Substitutions in a nanobody against a Talaromyces DUF167 domain protein

The target is the DUF167 domain protein from Talaromyces sect. Talaromyces: MNEVPKLLRLKSVVHKHSKTLYTLLIRCHVTPGSRGFQGIKQIHNEQVYVHVGSEPRKGEANTAVARVLSEVLGFPKSDVIIVGKQRVKIGQVTGVDIGKLSEEEYISKVRQKLVDACFGKPQE

The starting nanobody, numbered sequentially along its chain, is: QVQLQESGGGLVEAGGSLRLSCLGSGLFSSLDLMGWFRQAPGKEREFVASINLNDGSTNYADSVKGRFTISRDNAKNTVYLQMSSLKPEDTAVYYCAGKDSDGSSVWGQGTQVTVSS

Predicted complex (target, then binder):
């Protein structure tokens, strides 16, 4: 039986008549202290690998990861929280409105944005 | 510096197959990650598939899982995208991209794939 945790999950949080808001959960592998590349390095083993700069203080790596996710996914930074003290952390994005998409369709769009960020933008 | 060139695009009927190739020149061995993206006219670029050149692990967009396979040939500095069960919505310019070990990215110029109904 393969019980690999998922890279991305949605949890419904608030129901207002016919509207549901979600929390998006993102499994992250965080490498602090990167002197070269900073950003989304790759997606591997259902985790997004995030490299952030050299930060000697506690919690600064989490703040940097939240900024990267906010910029890559287009969410307000205040909605992005990094939880966990192990190398694998959970990014939480609160208040997500998926519109008319299914949860599966929305998750697919988020995965694509993360993969796009691995490669950067075309030179044009 | 690595340069990438796609080939293998063309016109194919729905249900058909094509294999795209991405040939790397220069320091191909310095790449950690390769991928395929596509862009249809008037739409945003969309991820298709990726392969980690160090461990071989792959990722696929949900829209292509089970139909497309990314693979590599280390001896030829080439990454392939085998496309099967093609649909008209697969019509796009397909781009190969690579990520160097220093974190920089390189992109090919694209190859057109047209799937007729």
């Amino acid at each position: 039986m393969n019980e690999v945790p998922k890279l991305l999950r949605l949890k419904s949080v608030v129901h207002k008549h016919s509207k549901t808001l979600y929390t998006l959960l993102i499994r992250c592998h965080v490498t602090p202290g990167s002197r070269g590349f900073q950003g989304i390095k790759q997606i591997h083993n259902e985790q997004v690998y995030v490299h952030v700069g050299s930060e000697p203080r506690k919690g600064e790596a989490n703040t940097a990861v939240a900024r990267v996710l906010s910029e890559v996914l287009g969410f307000p930074k205040s909605d992005v929280i990094i939880v966990g003290k192990q190398r694998v952390k959970i990014g939480q994005v609160t208040g997500v409105d998926i519109g008319k998409l299914s949860e599966e369709e929305y998750i697919s769009k988020v995965r694509q944005k993360l993969v796009d960020a691995c490669f950067g933008k075309p030179q044009e | 510096q690595v340069q990438l060139q796609e080939s293998g695009g063309g016109l194919v009927e729905a249900g058909g197959s094509l294999r795209l190739s991405c040939l790397g020149s220069g320091l191909f061995s310095s790449l950690d990650l390769m991928g395929w993206f596509r862009q249809a006219p008037g739409k945003e670029r969309e991820f298709v598939a990726s392969i980690n050149l160090n461990d071989g692990s792959t990722n696929y967009a949900d829209s292509v899982k089970g139909r497309f396979t990314i693979s590599r040939d280390n001896a030829k500095n080439t990454v392939y995208l085998q496309m099967s069960s093609l649909k008209p919505e697969d019509t796009a310019v397909y781009y190969c991209a690579g990520k160097d070990s220093d974190g920089s990215s390189v992109w090919g110029q694209g190859t057109q794939v047209t799937v007729s109904s």

Every structure and outcome here is a computed view of the interface, not a laboratory result.

Problem: Is S101->Q/S105->M, in the binder's CDR3, predicted to give stronger binding than the starting design?

Solution: No, predicted binding weakens. Neither design settles into a reliable pose, so contacts cannot explain the difference. The starting design remains the current lead.

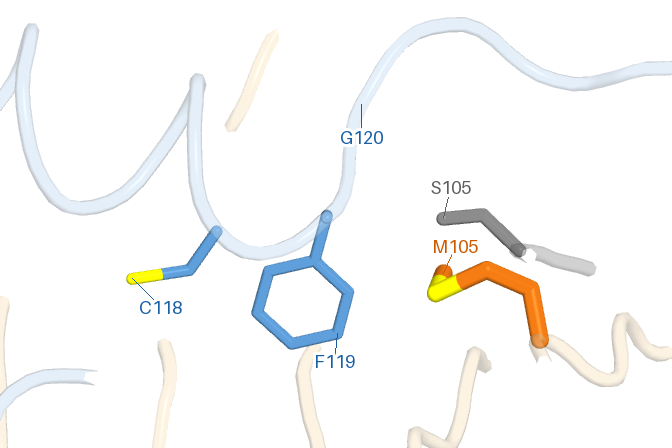
S105->M near target C118, F119 and G120, with the old side chain gray, the new one orange and target residues blue. These views use one predicted model apiece and draw its polar contacts as dashes; the discussion ignores those that don't recur across predictions.

Problem: If N59->F/K99->R were made, would modelled binding suffer?

Solution: No, it would improve greatly, and this variant becomes the current lead. A well-defined pose emerges, with F59 in CDR2 against target I43. R99 in CDR3 lies against target F37 and K41 and hydrogen bonds to the backbone of target I40, K41 and C118. Arginine's several donor groups may outweigh repulsion from that lysine, though the gain belongs to the pair of substitutions.

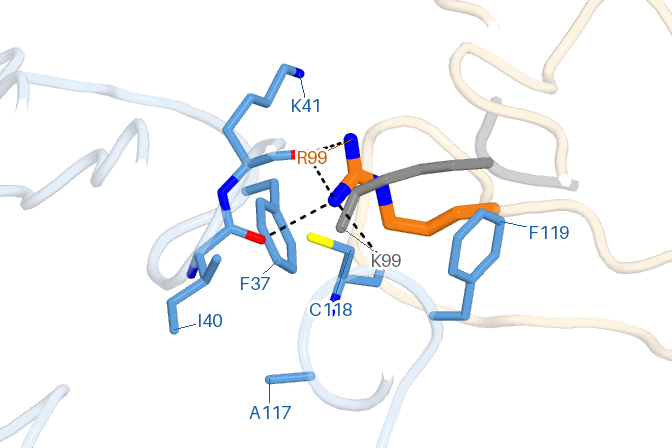
K99->R among target F37, I40, K41 and C118.

Problem: After D32->N/R99->Y, does predicted binding go down?

Solution: Yes, it goes down sharply. The binder gives up both the charge of D32 in CDR1, which forms a salt bridge with target K41, and the arginine that grips the target backbone. No reliable pose remains, and either loss could be responsible.

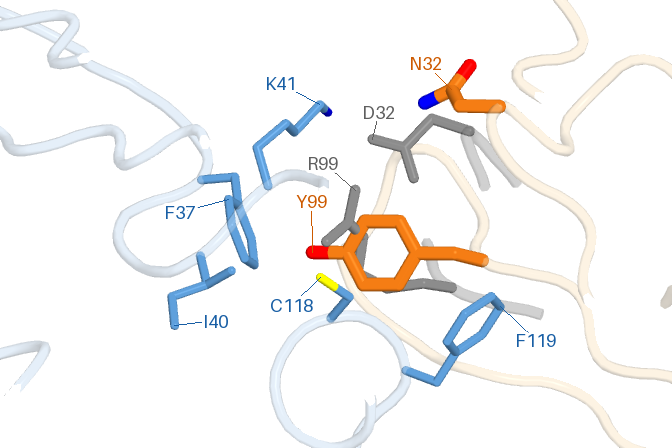
R99->Y and D32->N with target F37, I40, K41 and C118.

Problem: What would you expect R99->V to do to binding strength, if anything?

Solution: Probably weaken it. Valine touches target F119, but its short nonpolar side chain cannot replace arginine's hydrogen bonds, which suggests that they help anchor CDR3. Binder S57 and T58 also lose their hold on target H44.

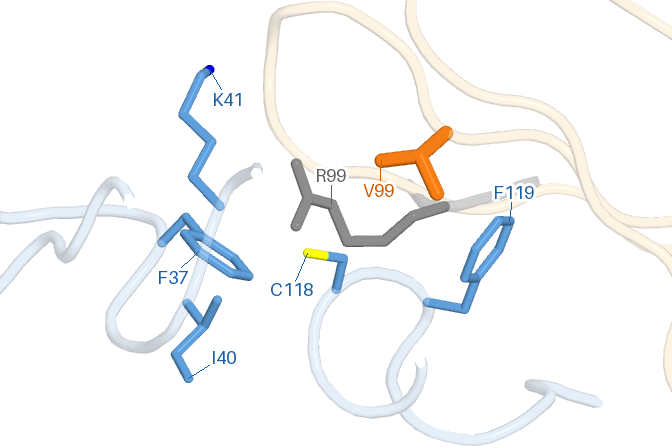
R99->V with target I40, K41, C118 and F119.

Problem: Judge the N52->D/S105->Y variant: does computed binding drop?

Solution: Yes, it drops steeply. In the current lead, N52 in CDR2 hydrogen bonds to target Q42, while S105 rests against target F119 and bonds to its backbone. The variant cannot be placed with confidence, so the added charge, the added bulk or both may be at fault.

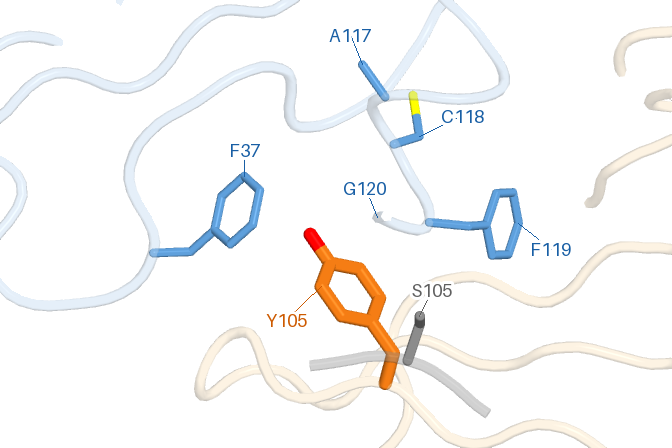
S105->Y beside target C118, F119 and G120.

Problem: Is the effect of G103->H on predicted affinity positive, negative or null?

Solution: Strongly positive, and this variant becomes the current lead. Glycine at this CDR3 position only grazes target F37, whereas histidine packs against it and hydrogen bonds to the backbone of target A117 and C118. A polar ring seems well suited to doing both jobs. Elsewhere, binder F59 and D62 engage target R111, by packing and a salt bridge respectively, and binder D100 bonds to target Q123. The gain comes even though binder D32 loses its salt bridge and S105 its bond to target F119.

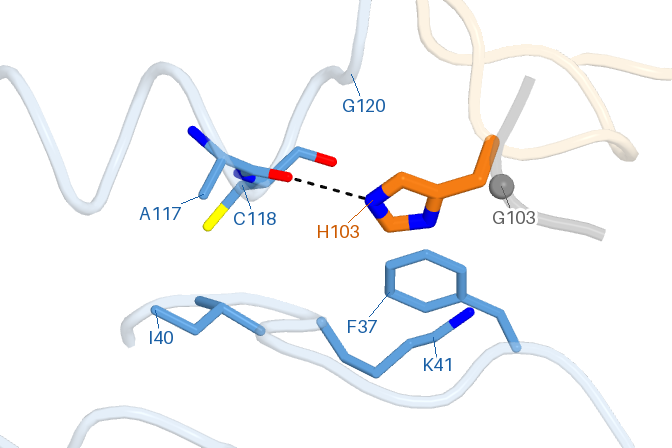
G103->H with target F37, A117 and C118.

Problem: Does D32->E/N54->G/S104->K bring stronger predicted binding than the current lead?

Solution: Yes, stronger binding is predicted, and all three substitutions pass into the current lead. Binder E32 restores the salt bridge with target K41, plausibly because glutamate reaches farther than aspartate. K104 in CDR3 lies along target Q123, where serine makes a hydrogen bond, and position 54 in CDR2 has no lasting contact either way. Binder H103 trades its bond to target C118 for packing. The share of each substitution is unknown.

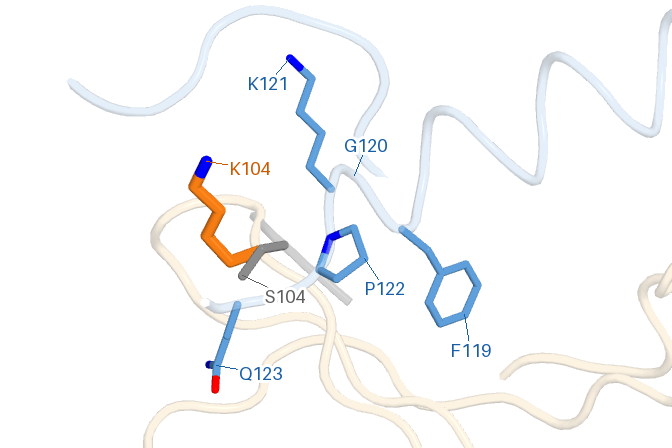
S104->K near target K121, P122 and Q123.

Problem: If E32->R were made, would binding be expected to suffer?

Solution: Yes, predicted binding would suffer badly. The salt bridge with target K41 disappears, and arginine finds no stable partner, probably because it now carries the same charge as that lysine. The binder shifts, pulling its L33 off target C118, its framework F37 off target V115 and its S57 off target H44.

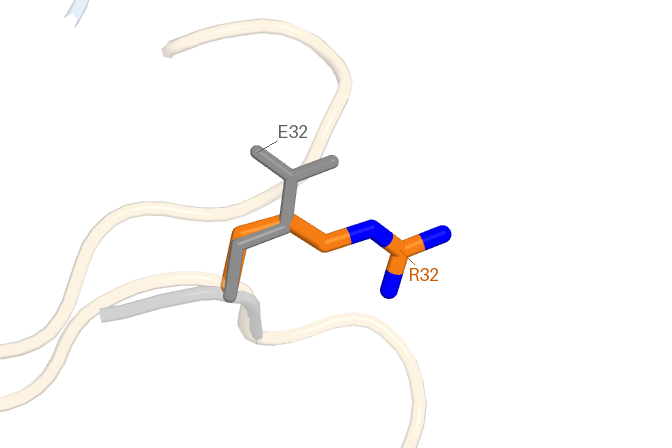
E32->R, with the old binder laid onto the new pose and no target residue close enough to draw.

Problem: With A97->E/D100->G in CDR3, does modelled binding go down?

Solution: Yes, it goes down a long way. In the current lead, A97 sits against target F119 and D100 hydrogen bonds to target Q123. The variant has no dependable pose. Pushing a carboxylate against a phenyl ring is probably costly, and glycine removes a bonding side chain and may loosen the loop.

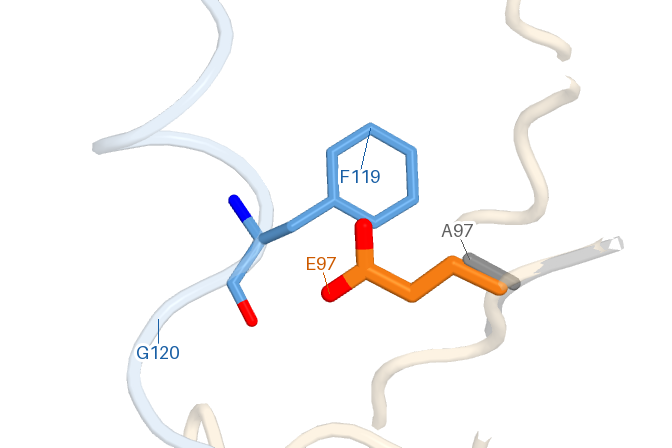
A97->E near target F119 and G120, with the variant laid onto the earlier design's pose.

Problem: What, if anything, should T58->P/R99->K be expected to do to binding?

Solution: Probably weaken it greatly. Proline, which has no backbone NH, loses the main-chain bond between binder T58 and target H44. Lysine at binder position 99 touches target C118 and stays near the positive target K41, but makes none of arginine's backbone bonds. It may thus keep the repulsion without the compensation, although this pair does not isolate it.

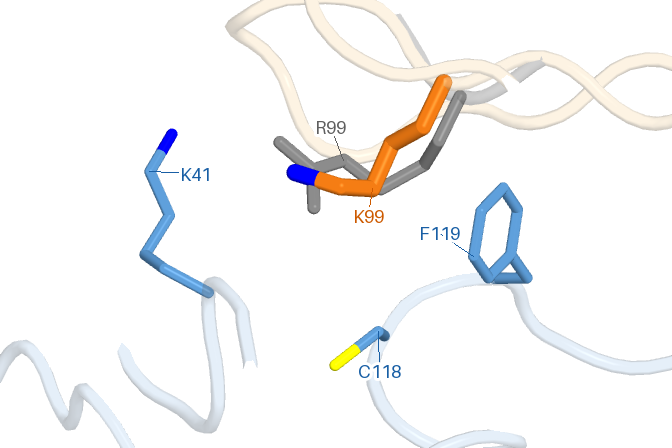
R99->K with target K41, C118 and F119.

Problem: Judge the H103->D variant: does predicted binding drop?

Solution: Yes, it drops heavily. Aspartate still touches target F37 and even gains a salt bridge with target K41, but it loses histidine's packing against target C118 and its bonds to the backbone of target I40 and A117. Binder D100 and K104 also let go of target Q123. A carboxylate cannot donate hydrogen bonds and may sit poorly beside backbone carbonyls, a cost the new charge pair apparently does not repay.

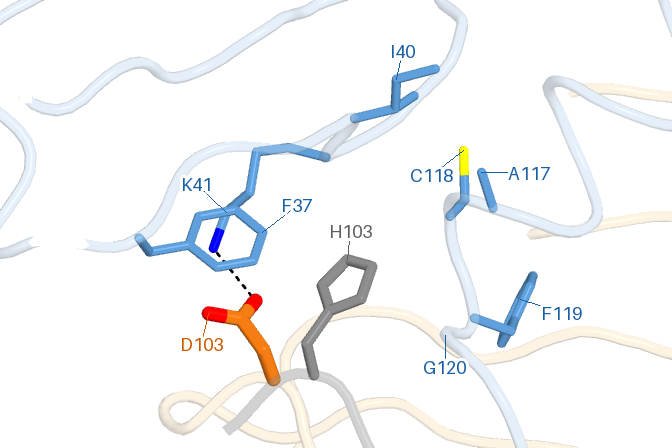
H103->D among target F37, I40, K41, A117 and C118.

Problem: Is the computed effect of S57->P on affinity positive, negative or null?

Solution: Essentially null, and the current lead keeps its serine. Proline at this CDR2 position preserves the packing against target H44 but gives up a hydrogen bond to target Q42, while binder T58 loses its backbone bond to target H44. Those two bonds appear dispensable here.

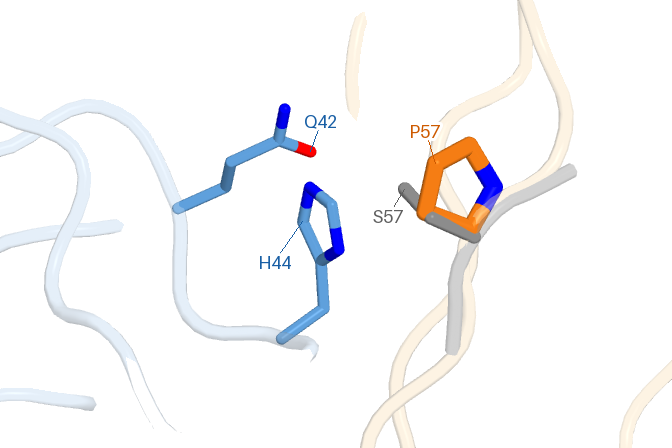
S57->P beside target Q42 and H44.

Problem: Does F59->N/H103->G/K104->A give stronger modelled binding than the current lead?

Solution: No, modelled binding weakens. Binder N59 keeps contact with target I43 but lacks phenylalanine's reach to R111 and V115 on the target helix. Binder G103 merely brushes target F37, and A104 no longer holds target Q123. The salt bridge from binder D62 to target R111 also goes. Smaller side chains probably cover the target less well, but their effects cannot be separated here.

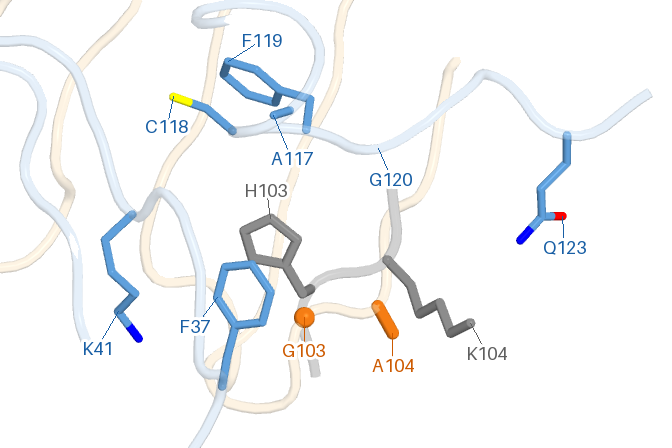
H103->G and K104->A with target F37, A117, C118 and Q123.

Problem: If L33->I/G35->Y were made in CDR1, would predicted binding suffer?

Solution: Yes, it would suffer severely. Binder L33 nestles against target C118 and F119, whereas isoleucine meets target Q42 instead. Tyrosine presses on target F119, which glycine hardly reaches, but the pose moves, breaking the salt bridge with target K41 and rearranging contacts at target H44. One reading is that the tyrosine fills space the target's ring needs, though isoleucine's different branching may also matter.

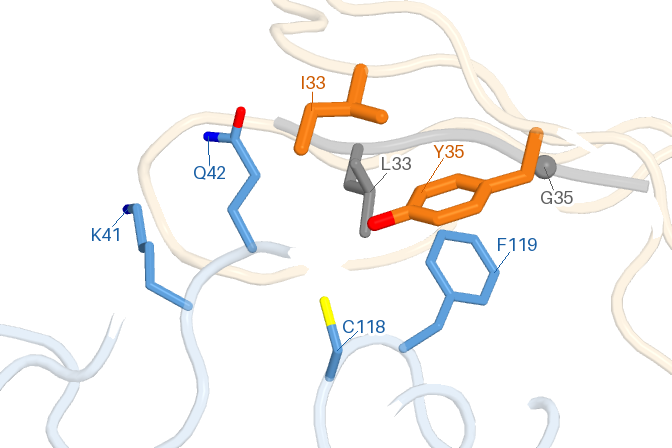
L33->I and G35->Y with target K41, Q42, C118 and F119.

Problem: After S57->R, does computed binding go down?

Solution: No, it stays about level, and the substitution is not kept. Arginine stretches across target Q42, H44 and Y49, and binder D55 takes over hydrogen bonding to target Q42, while binder H103 slips off target C118. The wider contact brings no clear benefit, suggesting a tolerant position.

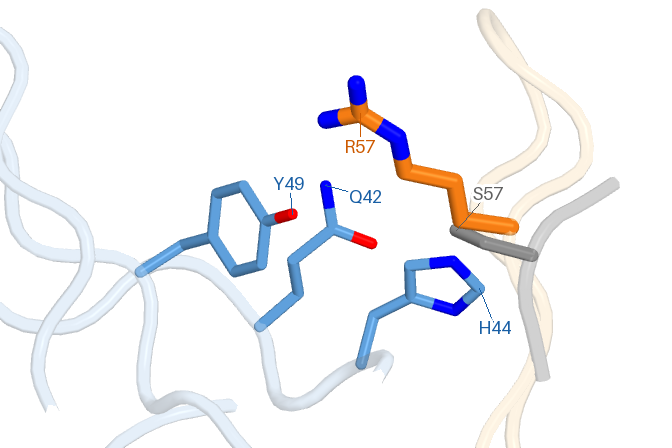
S57->R with target Q42, H44 and Y49.

Problem: What would you expect S105->Y on its own to do to binding strength?

Solution: Probably weaken it a great deal. Binder S105 lies against target F119, makes main-chain hydrogen bonds with target K121 and Q123, and adds a side-chain bond to that lysine's backbone. Tyrosine touches target F119 and G120 but keeps none of these bonds, and binder L33, R99 and D100 lose contacts too. The ring likely stops CDR3 from lying close along the target's C-terminal tail.

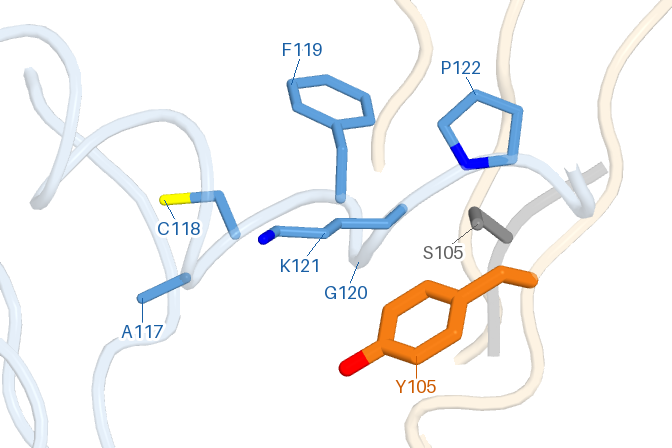
S105->Y with target F119, G120, K121 and P122.

Problem: Judge the G35->K/F59->L variant: does modelled binding drop?

Solution: Yes, it drops sharply. No trustworthy pose is found, so only the old contacts offer clues. Lysine would put a long, charged side chain near target F119, and leucine removes the ring that spans target I43, R111 and V115. Either could contribute.

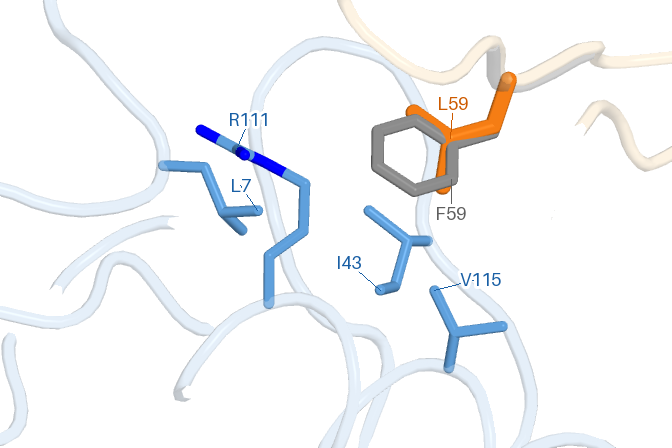
F59->L near target L7, I43, R111 and V115, with the variant laid onto the earlier design's pose.

Problem: Is the effect of H103->G alone on predicted affinity positive, negative or null?

Solution: Negative. Glycine only skims target F37 and G120, giving up histidine's packing and its bonds to the backbone of target I40 and A117. Binder R99 gains contact with target F37, but this apparently does not make up for the missing ring.

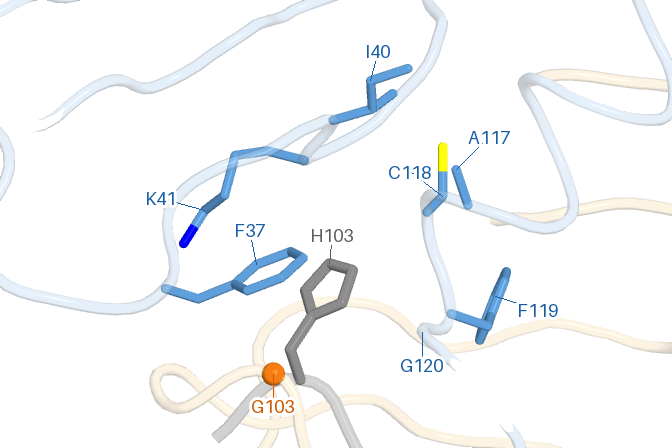
H103->G with target F37, I40, A117, C118 and G120.

The best design overall carries D32->E/N54->G/N59->F/K99->R/G103->H/S104->K and is predicted to bind far better than the start: QVQLQESGGGLVEAGGSLRLSCLGSGLFSSLELMGWFRQAPGKEREFVASINLGDGSTFYADSVKGRFTISRDNAKNTVYLQMSSLKPEDTAVYYCAGRDSDHKSVWGQGTQVTVSS

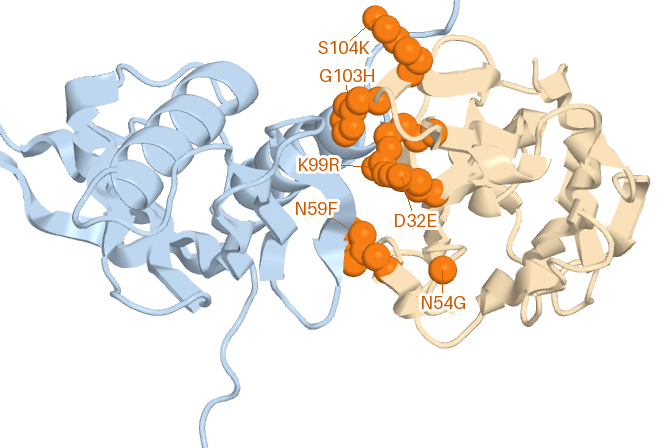
The whole final complex, with the target pale blue, the binder pale orange and side chains that differ from the start as orange spheres.

Against this target, the predictions favor a CDR3 that hydrogen bonds to exposed backbone: arginine at binder position 99, histidine at 103, where it also meets target F37, and a small serine at 105 along the target's tail. They also favor an acidic residue at 32, facing target K41. Single substitutions support each of these. Binder F59 against target I43, R111 and V115, and K104 against target Q123, belong to favored combinations but are never tested alone. Position 57 accepts serine, proline or arginine.

Target F119 is surrounded by binder L33, F37, S50, A97, R99 and S105, and the predictions favor leaving it room: variants that add bulk or charge at 35 or 97 fare much worse, though always alongside a second substitution. They also argue against arginine at 32, aspartate or glycine at 103, tyrosine at 105, and giving up the backbone bonds of R99, even where the replacement makes a new contact of its own.